The starting design was a 74-residue minibinder that laid its second and third helices against the leucine-responsive regulatory protein from Rhodobacterales.

Target sequence: MADTVQLDPFDIQILRRLSADGRISVQDLSDGIGLSPTPTARRVRRLEQVGIITGYGARIDEAALGFDVSVFVSVQLDKQIDEALVKFETALASFPEVVDCWLMTGDRDYLMRVATTGLRDFEAFLVGRLTKVEGVASIQSSIPIRQVKAGYARTP

Starting binder: MSAKERVREFIKDFKAARDFYRRKGDDKVVEEFSYMIRSWSRALREMGEKELEKFLRYYGKLAAEVLEYYRRQR

Structure prediction before any mutation:
Amino acid sequence: MADTVQLDPFDIQILRRLSADGRISVQDLSDGIGLSPTPTARRVRRLEQVGIITGYGARIDEAALGFDVSVFVSVQLDKQIDEALVKFETALASFPEVVDCWLMTGDRDYLMRVATTGLRDFEAFLVGRLTKVEGVASIQSSIPIRQVKAGYARTP
Amino acid sequence: MSAKERVREFIKDFKAARDFYRRKGDDKVVEEFSYMIRSWSRALREMGEKELEKFLRYYGKLAAEVLEYYRRQR
């Protein structure tokens, strides 16, 4: 479990506020929770040190960068053995088009989100990269119409 | 109960929590409750009832949750 450290309500509010605005100043964060900046900063450092806060990053509009087509791709391998999983995952690591990928329970092996500049680019990814990976038995694609909810982490 | 009375009750509870954790030797918890005592005491001195109602709406729920958490740890 990611929360093996005891979290008090100040810690929980810090996580919620940082999840909403990773650039919030220590002063604004401390004002929001009713502590002074020194203990607030100490709590943030502790949450980072214990690994509950794993990092900070910008939220980027992919469409503004020309990545207009996002596709969810399910992959089934012909054998579900460790060697095949490692081989697929190693190949996947070199594909910049693949933004997220999960090993799945059930009758699929992987679910990934692929961000491309268009449907031709997506076809090139399928033909030029994904289907060339040894052991890929089937591929199913689904294009999201719109993102209904965007959450980057669940907080308590 | 008036907003002033509610703030006084919170201050009383912060002092009780600070005193308990001072005996336990938890200097970081003592520092935090000491800050809250000072901050809420300043609010009590400087704010009228309507301002204290807003203060309580903003900070009161979290303060209550903090007090309950540290009470349960005792």
């Amino acid at each position: 479990m990611a929360d093996t450290v005891q979290l008090d309500p100040f810690d929980i509010q810090i996580l919620r506020r940082l999840s909403a605005d990773g650039r919030i100043s220590v002063q604004d964060l401390s004002d929001g929770i009713g502590l002074s900046p020194t203990p607030t900063a100490r709590r943030v450092r502790r949450l980072e040190q214990v690994g509950i806060i794993t990092g900070y990053g910008a939220r980027i509009d992919e469409a503004a960068l020309g990545f207009d087509v996002s596709v969810f791709v399910s992959v089934q391998l012909d054998k579900q053995i460790d060697e095949a999983l490692v081989k697929f995952e190693t190949a996947l690591a070199s594909f910049p088009e693949v933004v997220d990928c999960w090993l799945m329970t059930g009758d699929r092996d992987y679910l990934m989100r692929v961000a491309t500049t268009g449907l031709r680019d997506f076809e090139a990814f399928l033909v030029g990269r994904l289907t060339k990976v040894e052991g890929v038995a089937s591929i199913q694609s689904s294009i999201p119409i719109r993102q209904v909810k965007a959450g980057y982490a669940r907080t308590p | 109960m008036s907003a002033k009375e509610r703030v006084r009750e919170f201050i009383k509870d912060f002092k009780a929590a600070r005193d308990f954790y001072r005996r336990k030797g938890d200097d970081k918890v003592v520092e935090e409750f000491s800050y809250m005592i000072r901050s809420w005491s300043r609010a009590l001195r400087e704010m009228g009832e309507k301002e204290l109602e807003k203060f309580l709406r903003y900070y009161g729920k979290l303060a209550a949750e903090v007090l309950e958490y540290y009470r349960r740890q005792r």

Helix 3 of the binder covered the target's Pro9, Phe10 and Ile33, while helix 2 ran past its Leu35 and Pro39 toward Arg42 and Arg43. All structures and outcomes here were predicted by a model, with no experimental check. Each design made one substitution in the parent, meaning the best design up to that point.

## Leu62 to Gln

Changing leucine 62 to glutamine weakened predicted binding. Leu62 had nestled among the target's Pro9, Phe10, Gln13 and Ile33, and with glutamine the model could not place the binder reliably. A polar amide probably suited this largely greasy patch poorly.

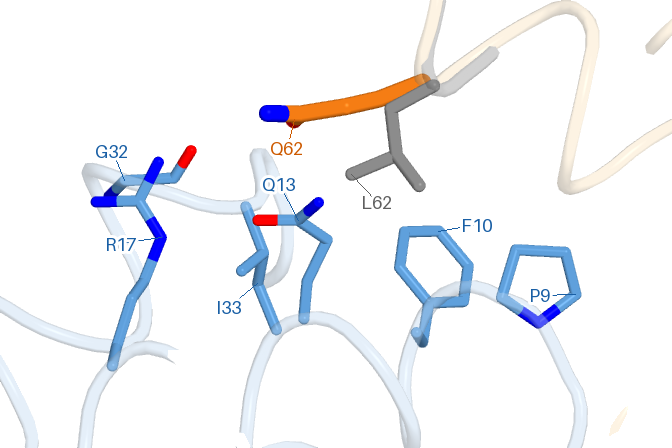
Leucine 62 (gray) to glutamine (orange), overlaid on the parent's pose, with target residues including Pro9, Phe10 and Ile33 in blue. The close-ups each come from a single predicted structure, whose polar contacts are dashed; some don't hold up in repeat predictions, and the text doesn't count them.

## Tyr58 to Ala

Substituting tyrosine 58 to alanine was a predicted loss. The ring had rested against the target's Gly32, and without it no dependable binding position emerged. Alanine may have been too short to reach the target from here.

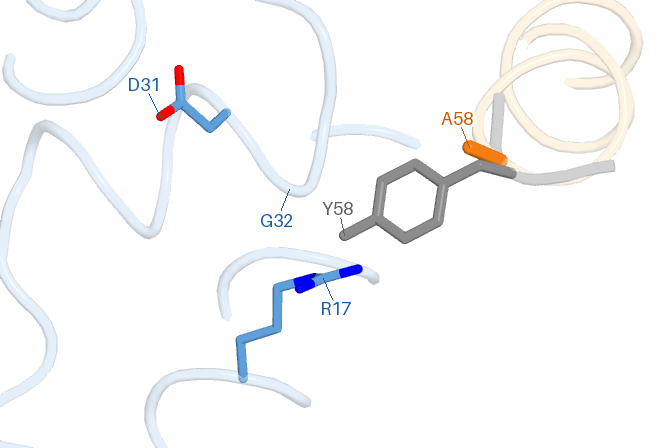
Tyrosine 58 to alanine, beside the target's Arg17, Asp31 and Gly32.

## Glu31 to Val

The change of glutamate 31 to valine was disfavored by the calculation. The binder's Glu31 had formed a salt bridge with the target's Arg42. Valine cannot pair with a charge, which may explain why the binder's placement became uncertain.

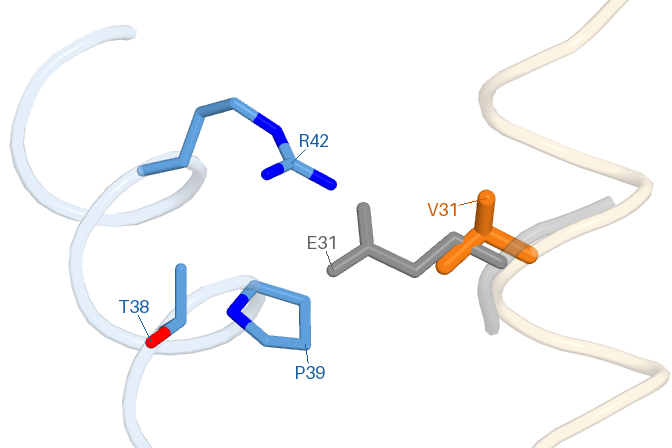
Glutamate 31 to valine, near the target's Thr38, Pro39 and Arg42.

## Val66 to Phe

Taking valine 66 to phenylalanine left predicted binding about the same, and the parent was kept. Val66 had touched the target's Pro9 and Phe10, whereas Phe66 met another surface, including Val69, Leu119 and Phe122. Because the binder sat differently, the tie did not show that a ring fitted the original site.

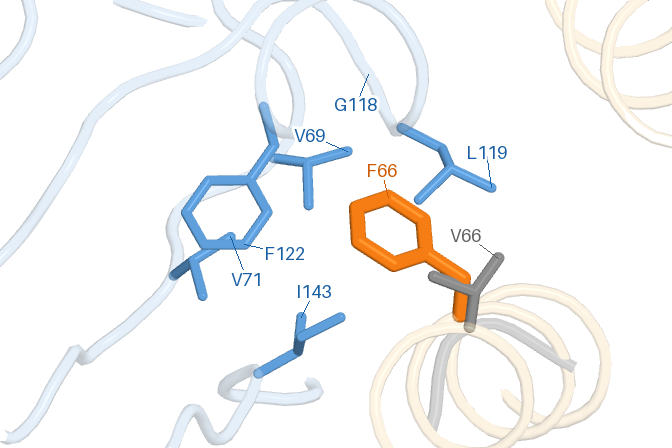
Valine 66 to phenylalanine, with the parent overlaid on the variant's pose, near the target's Val69, Leu119 and Phe122.

## Leu62 to Phe

With leucine 62 changed to phenylalanine, the design was less likely to bind, by the model. Leucine's contacts around the target's Pro9, Phe10 and Ile33 gave way to an unresolved arrangement. Since glutamine had also lost, the site seemed to select for shape as well as hydrophobicity.

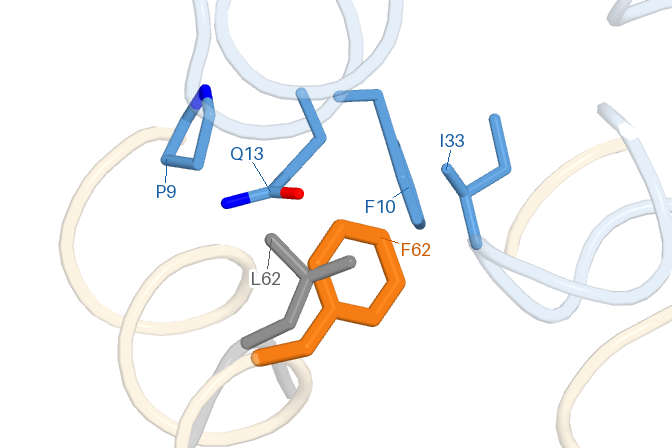
Leucine 62 to phenylalanine, overlaid on the parent's pose, among the target's Pro9, Phe10, Gln13 and Ile33.

## Tyr58 to Arg

Switching tyrosine 58 to arginine brought a large predicted gain, and this design became the parent. Where tyrosine had leaned on the target's Gly32, arginine made a salt bridge with its Asp31. That pairing, which needs a reach and charge that alanine lacked, apparently outweighed a lost contact between the binder's Tyr35 and the target's Gly34.

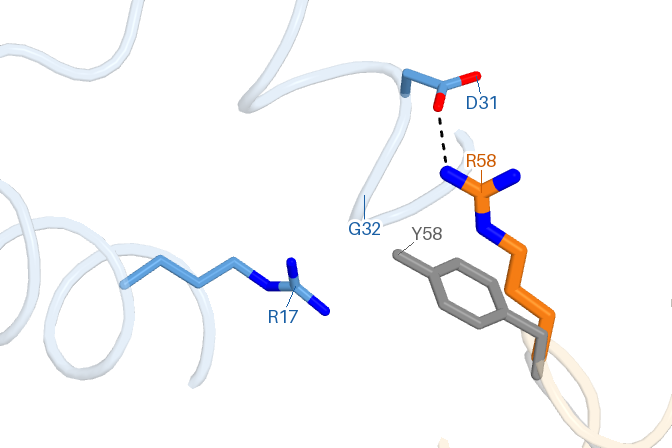
Tyrosine 58 to arginine, with the target's Arg17, Asp31 and Gly32.

## Gln73 to Thr

The substitution of glutamine 73 to threonine gave weaker predicted binding. Gln73 had only grazed the target's Gln6, and threonine made no consistent contact. So small a difference does not readily explain the result.

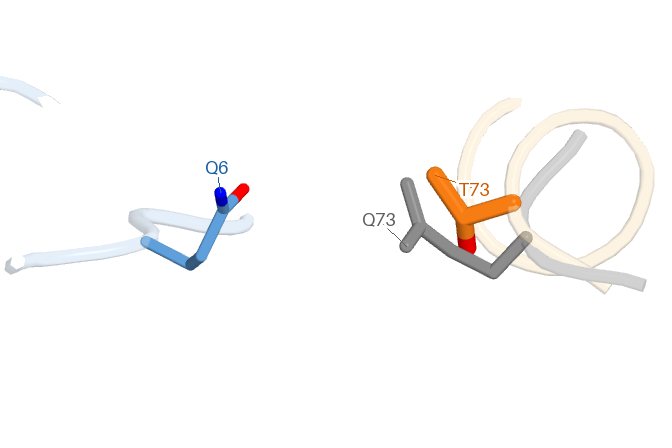
Glutamine 73 to threonine, near the target's Gln6.

## Val66 to Tyr

Changing valine 66 to tyrosine was strongly disfavored by the calculation. Valine had fitted against the target's Pro9 and Phe10, but the variant found no convincing position. Neither aromatic residue tried here preserved the original arrangement, suggesting limited room.

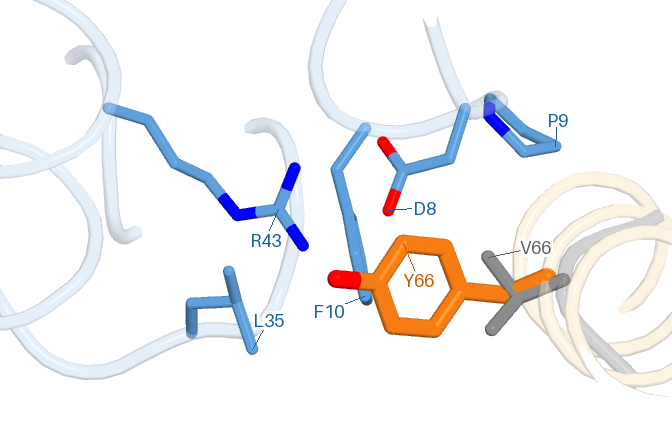
Valine 66 to tyrosine, overlaid on the parent's pose, by the target's Asp8, Pro9 and Phe10.

## Glu31 to Leu

Going from glutamate 31 to leucine produced a large predicted loss. The salt bridge to the target's Arg42 was removed, and the model no longer settled on a complex. Leucine is larger than valine yet also lost, pointing to the missing charge as the likely cause.

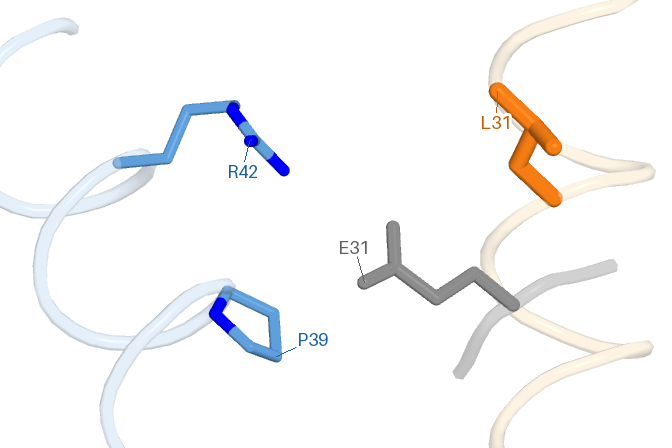
Glutamate 31 to leucine, beside the target's Pro39 and Arg42.

## Val29 to Tyr

Substituting valine 29 to tyrosine made the design more likely to bind, by the model, and it was carried forward with Arg58. Valine had made no lasting contact, whereas the longer tyrosine hydrogen-bonded to the target's Asp8. The binder's Tyr70 gave up its own hydrogen bond and packing with that aspartate, and its Met36 gained contact with the target's Leu35. The benefit may have come from this whole rearrangement.

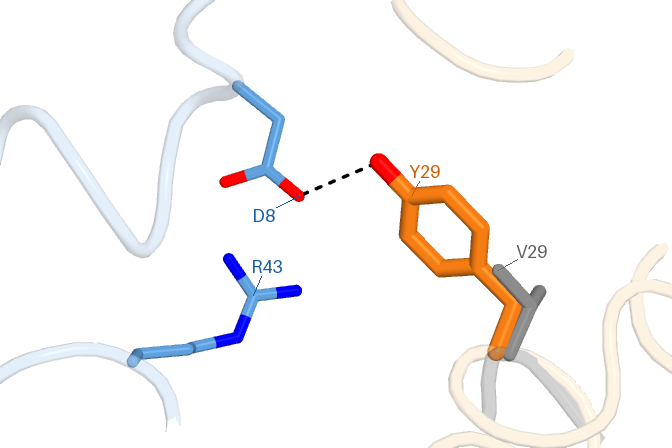
Valine 29 to tyrosine, with the target's Asp8 and Arg43.

## Glu32 to His

After the change of glutamate 32 to histidine, predicted binding was much weaker. Glu32 had lain against the target's Leu35 and Pro39 while pairing with its Arg43, and the variant could not be positioned with confidence. A mostly neutral ring probably could not replace that combination of flexible stem and acidic tip.

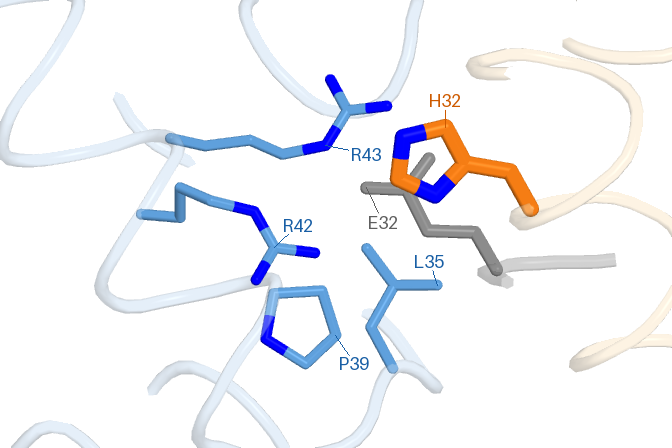
Glutamate 32 to histidine, among the target's Leu35, Pro39, Arg42 and Arg43.

## Tyr59 to Phe

Taking tyrosine 59 to phenylalanine caused a large predicted loss. The ring still touched the target's Ile33 and Gly34, but without the hydroxyl, the hydrogen bond to the backbone of its Asp31 disappeared. The binder's Arg58 also lost its salt bridge to that residue, so the hydroxyl may have steadied both interactions.

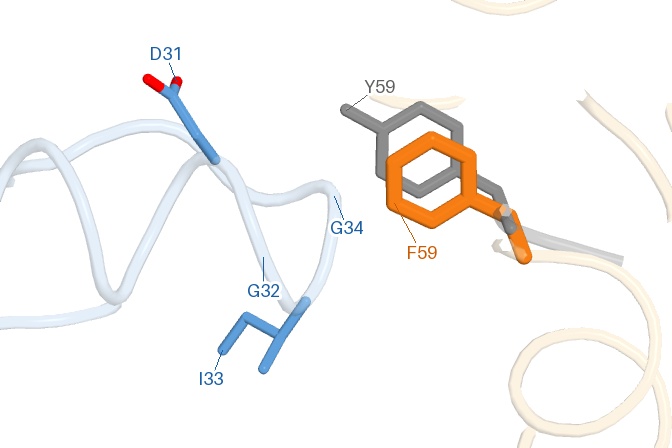
Tyrosine 59 to phenylalanine, alongside target residues Asp31 through Gly34.

## Tyr59 to Ile

A switch from tyrosine 59 to isoleucine was heavily disfavored by the calculation. Isoleucine kept contact with the target's Ile33 but lost Gly34 and the hydrogen bond to Asp31. The binder's Arg58 traded its salt bridge for a hydrogen bond to that aspartate's backbone. Again, hydrophobic contact alone appeared insufficient.

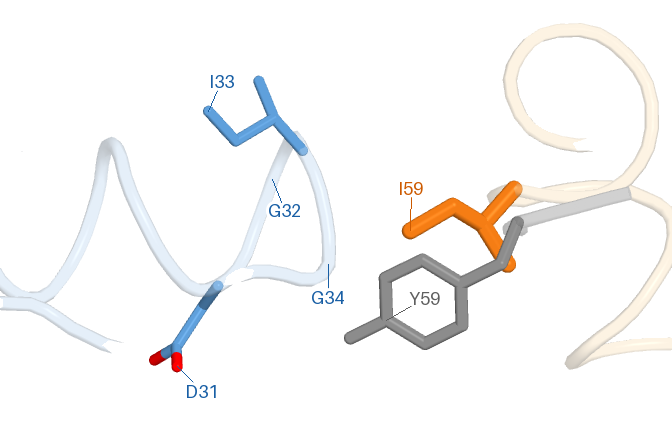
Tyrosine 59 to isoleucine, alongside target residues Asp31 through Gly34.

## Glu65 to Ile

With glutamate 65 changed to isoleucine, the design was far less likely to bind, by the model. Glu65 had simply rested against the target's Pro9, yet the variant had no well-defined placement. That contact alone does not account for so large an effect.

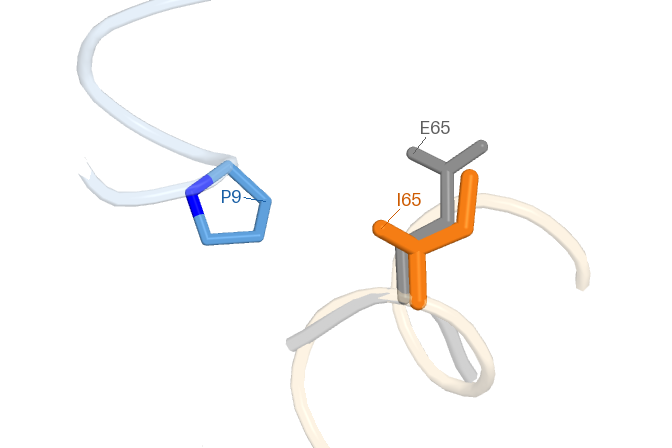
Glutamate 65 to isoleucine, next to the target's Pro9.

## Lys28 to Asp

Changing lysine 28 to aspartate strengthened predicted binding, and this design became the parent. Lysine had held a positive charge close to the target's Arg42. Aspartate kept the contact and formed a salt bridge, plausibly turning repulsion into attraction.

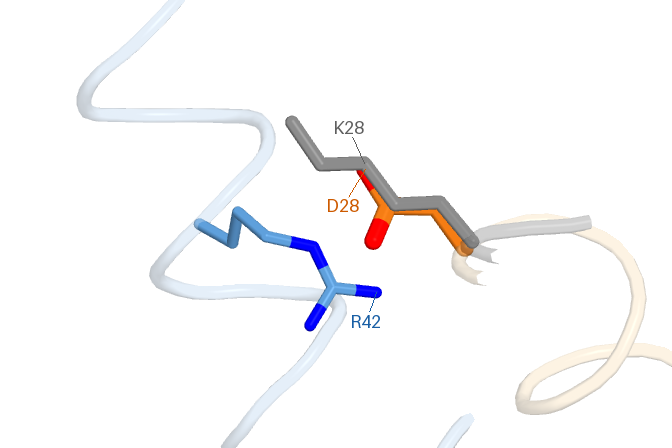
Lysine 28 to aspartate, next to the target's Arg42.

## Glu32 to Phe

The substitution of glutamate 32 to phenylalanine was a predicted loss. Glu32 had bridged to the target's Arg42 and Arg43 and touched its Leu35 and Pro39; the ring instead met Phe10 and Gly34 as the binder shifted. The binder's Asp28 gained a salt bridge to the target's Arg43, but its Glu31 lost the one to Arg42. As with histidine, removing this acid seemed costly, despite the new contacts.

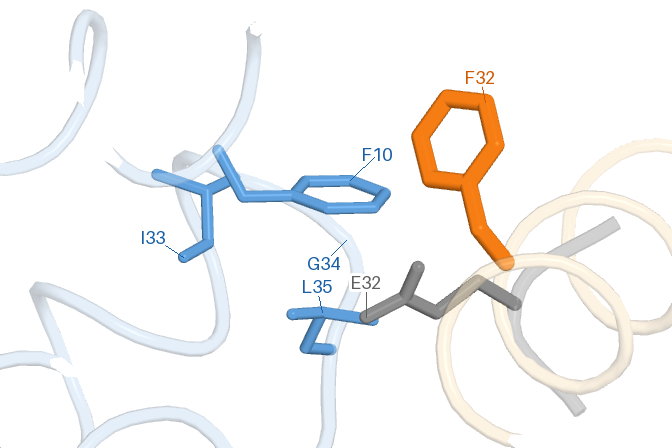
Glutamate 32 to phenylalanine, with the parent overlaid on the variant's pose, near the target's Phe10, Gly34 and Leu35.

## Leu62 to Asn

Moving from leucine 62 to asparagine was disfavored by the calculation. Asparagine stayed against the target's Gln13, adding a backbone hydrogen bond, but let go of Pro9, Phe10 and Ile33. Other contacts slipped too, including the binder's Tyr59 against the target's Ile33. As with glutamine, an amide seemed a poor substitute for leucine's nonpolar fit.

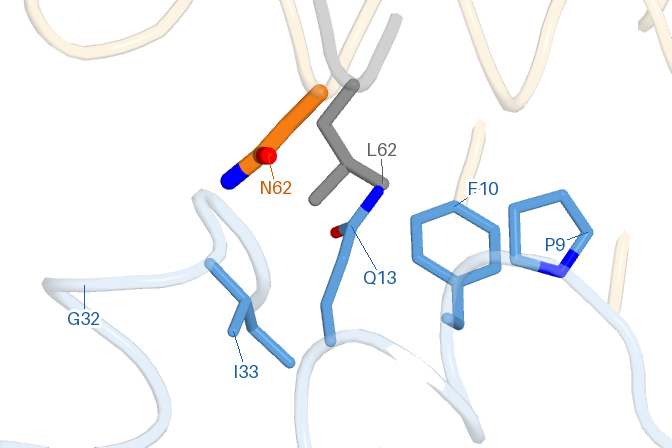
Leucine 62 to asparagine, among the target's Pro9, Phe10, Gln13 and Ile33.

## The resulting design

The best design combined lysine 28 to aspartate, valine 29 to tyrosine and tyrosine 58 to arginine. Its predicted binding was far stronger than that of the starting design, and its interface was modelled with confidence.

Final binder: MSAKERVREFIKDFKAARDFYRRKGDDDYVEEFSYMIRSWSRALREMGEKELEKFLRRYGKLAAEVLEYYRRQR

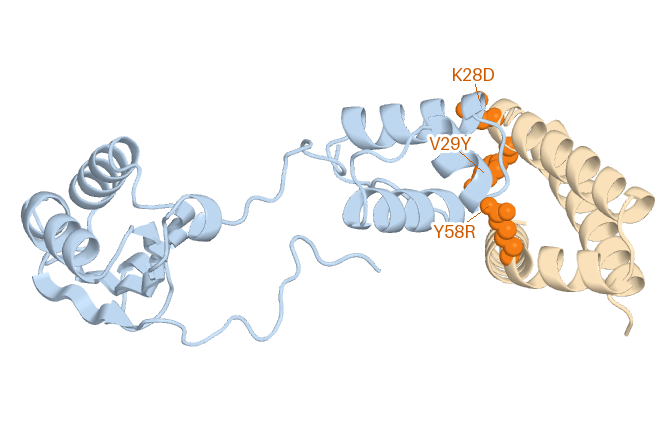
The final complex, with the target pale blue, the binder pale orange and the binder's Asp28, Tyr29 and Arg58 as orange spheres.

Against this target, the predictions favor a snug hydrophobic center with complementary charges on either side. The binder's Leu62 and Val66 cover the target's Pro9 and Phe10, supported by Met36, Glu65 and Tyr69 of the binder. On helix 2, acids at positions 28, 31 and 32 suit the target's Arg42 and Arg43, and tyrosine at 29 reaches its Asp8. On helix 3, arginine at 58 and tyrosine at 59, hydroxyl included, engage the target's Asp31 together.

The calculations argue against amides or a phenyl ring at binder position 62, aromatic bulk at 66, lysine at 28, and giving up the glutamates at 31 and 32. They also favor keeping Glu65 and Gln73, for reasons the contacts leave unclear.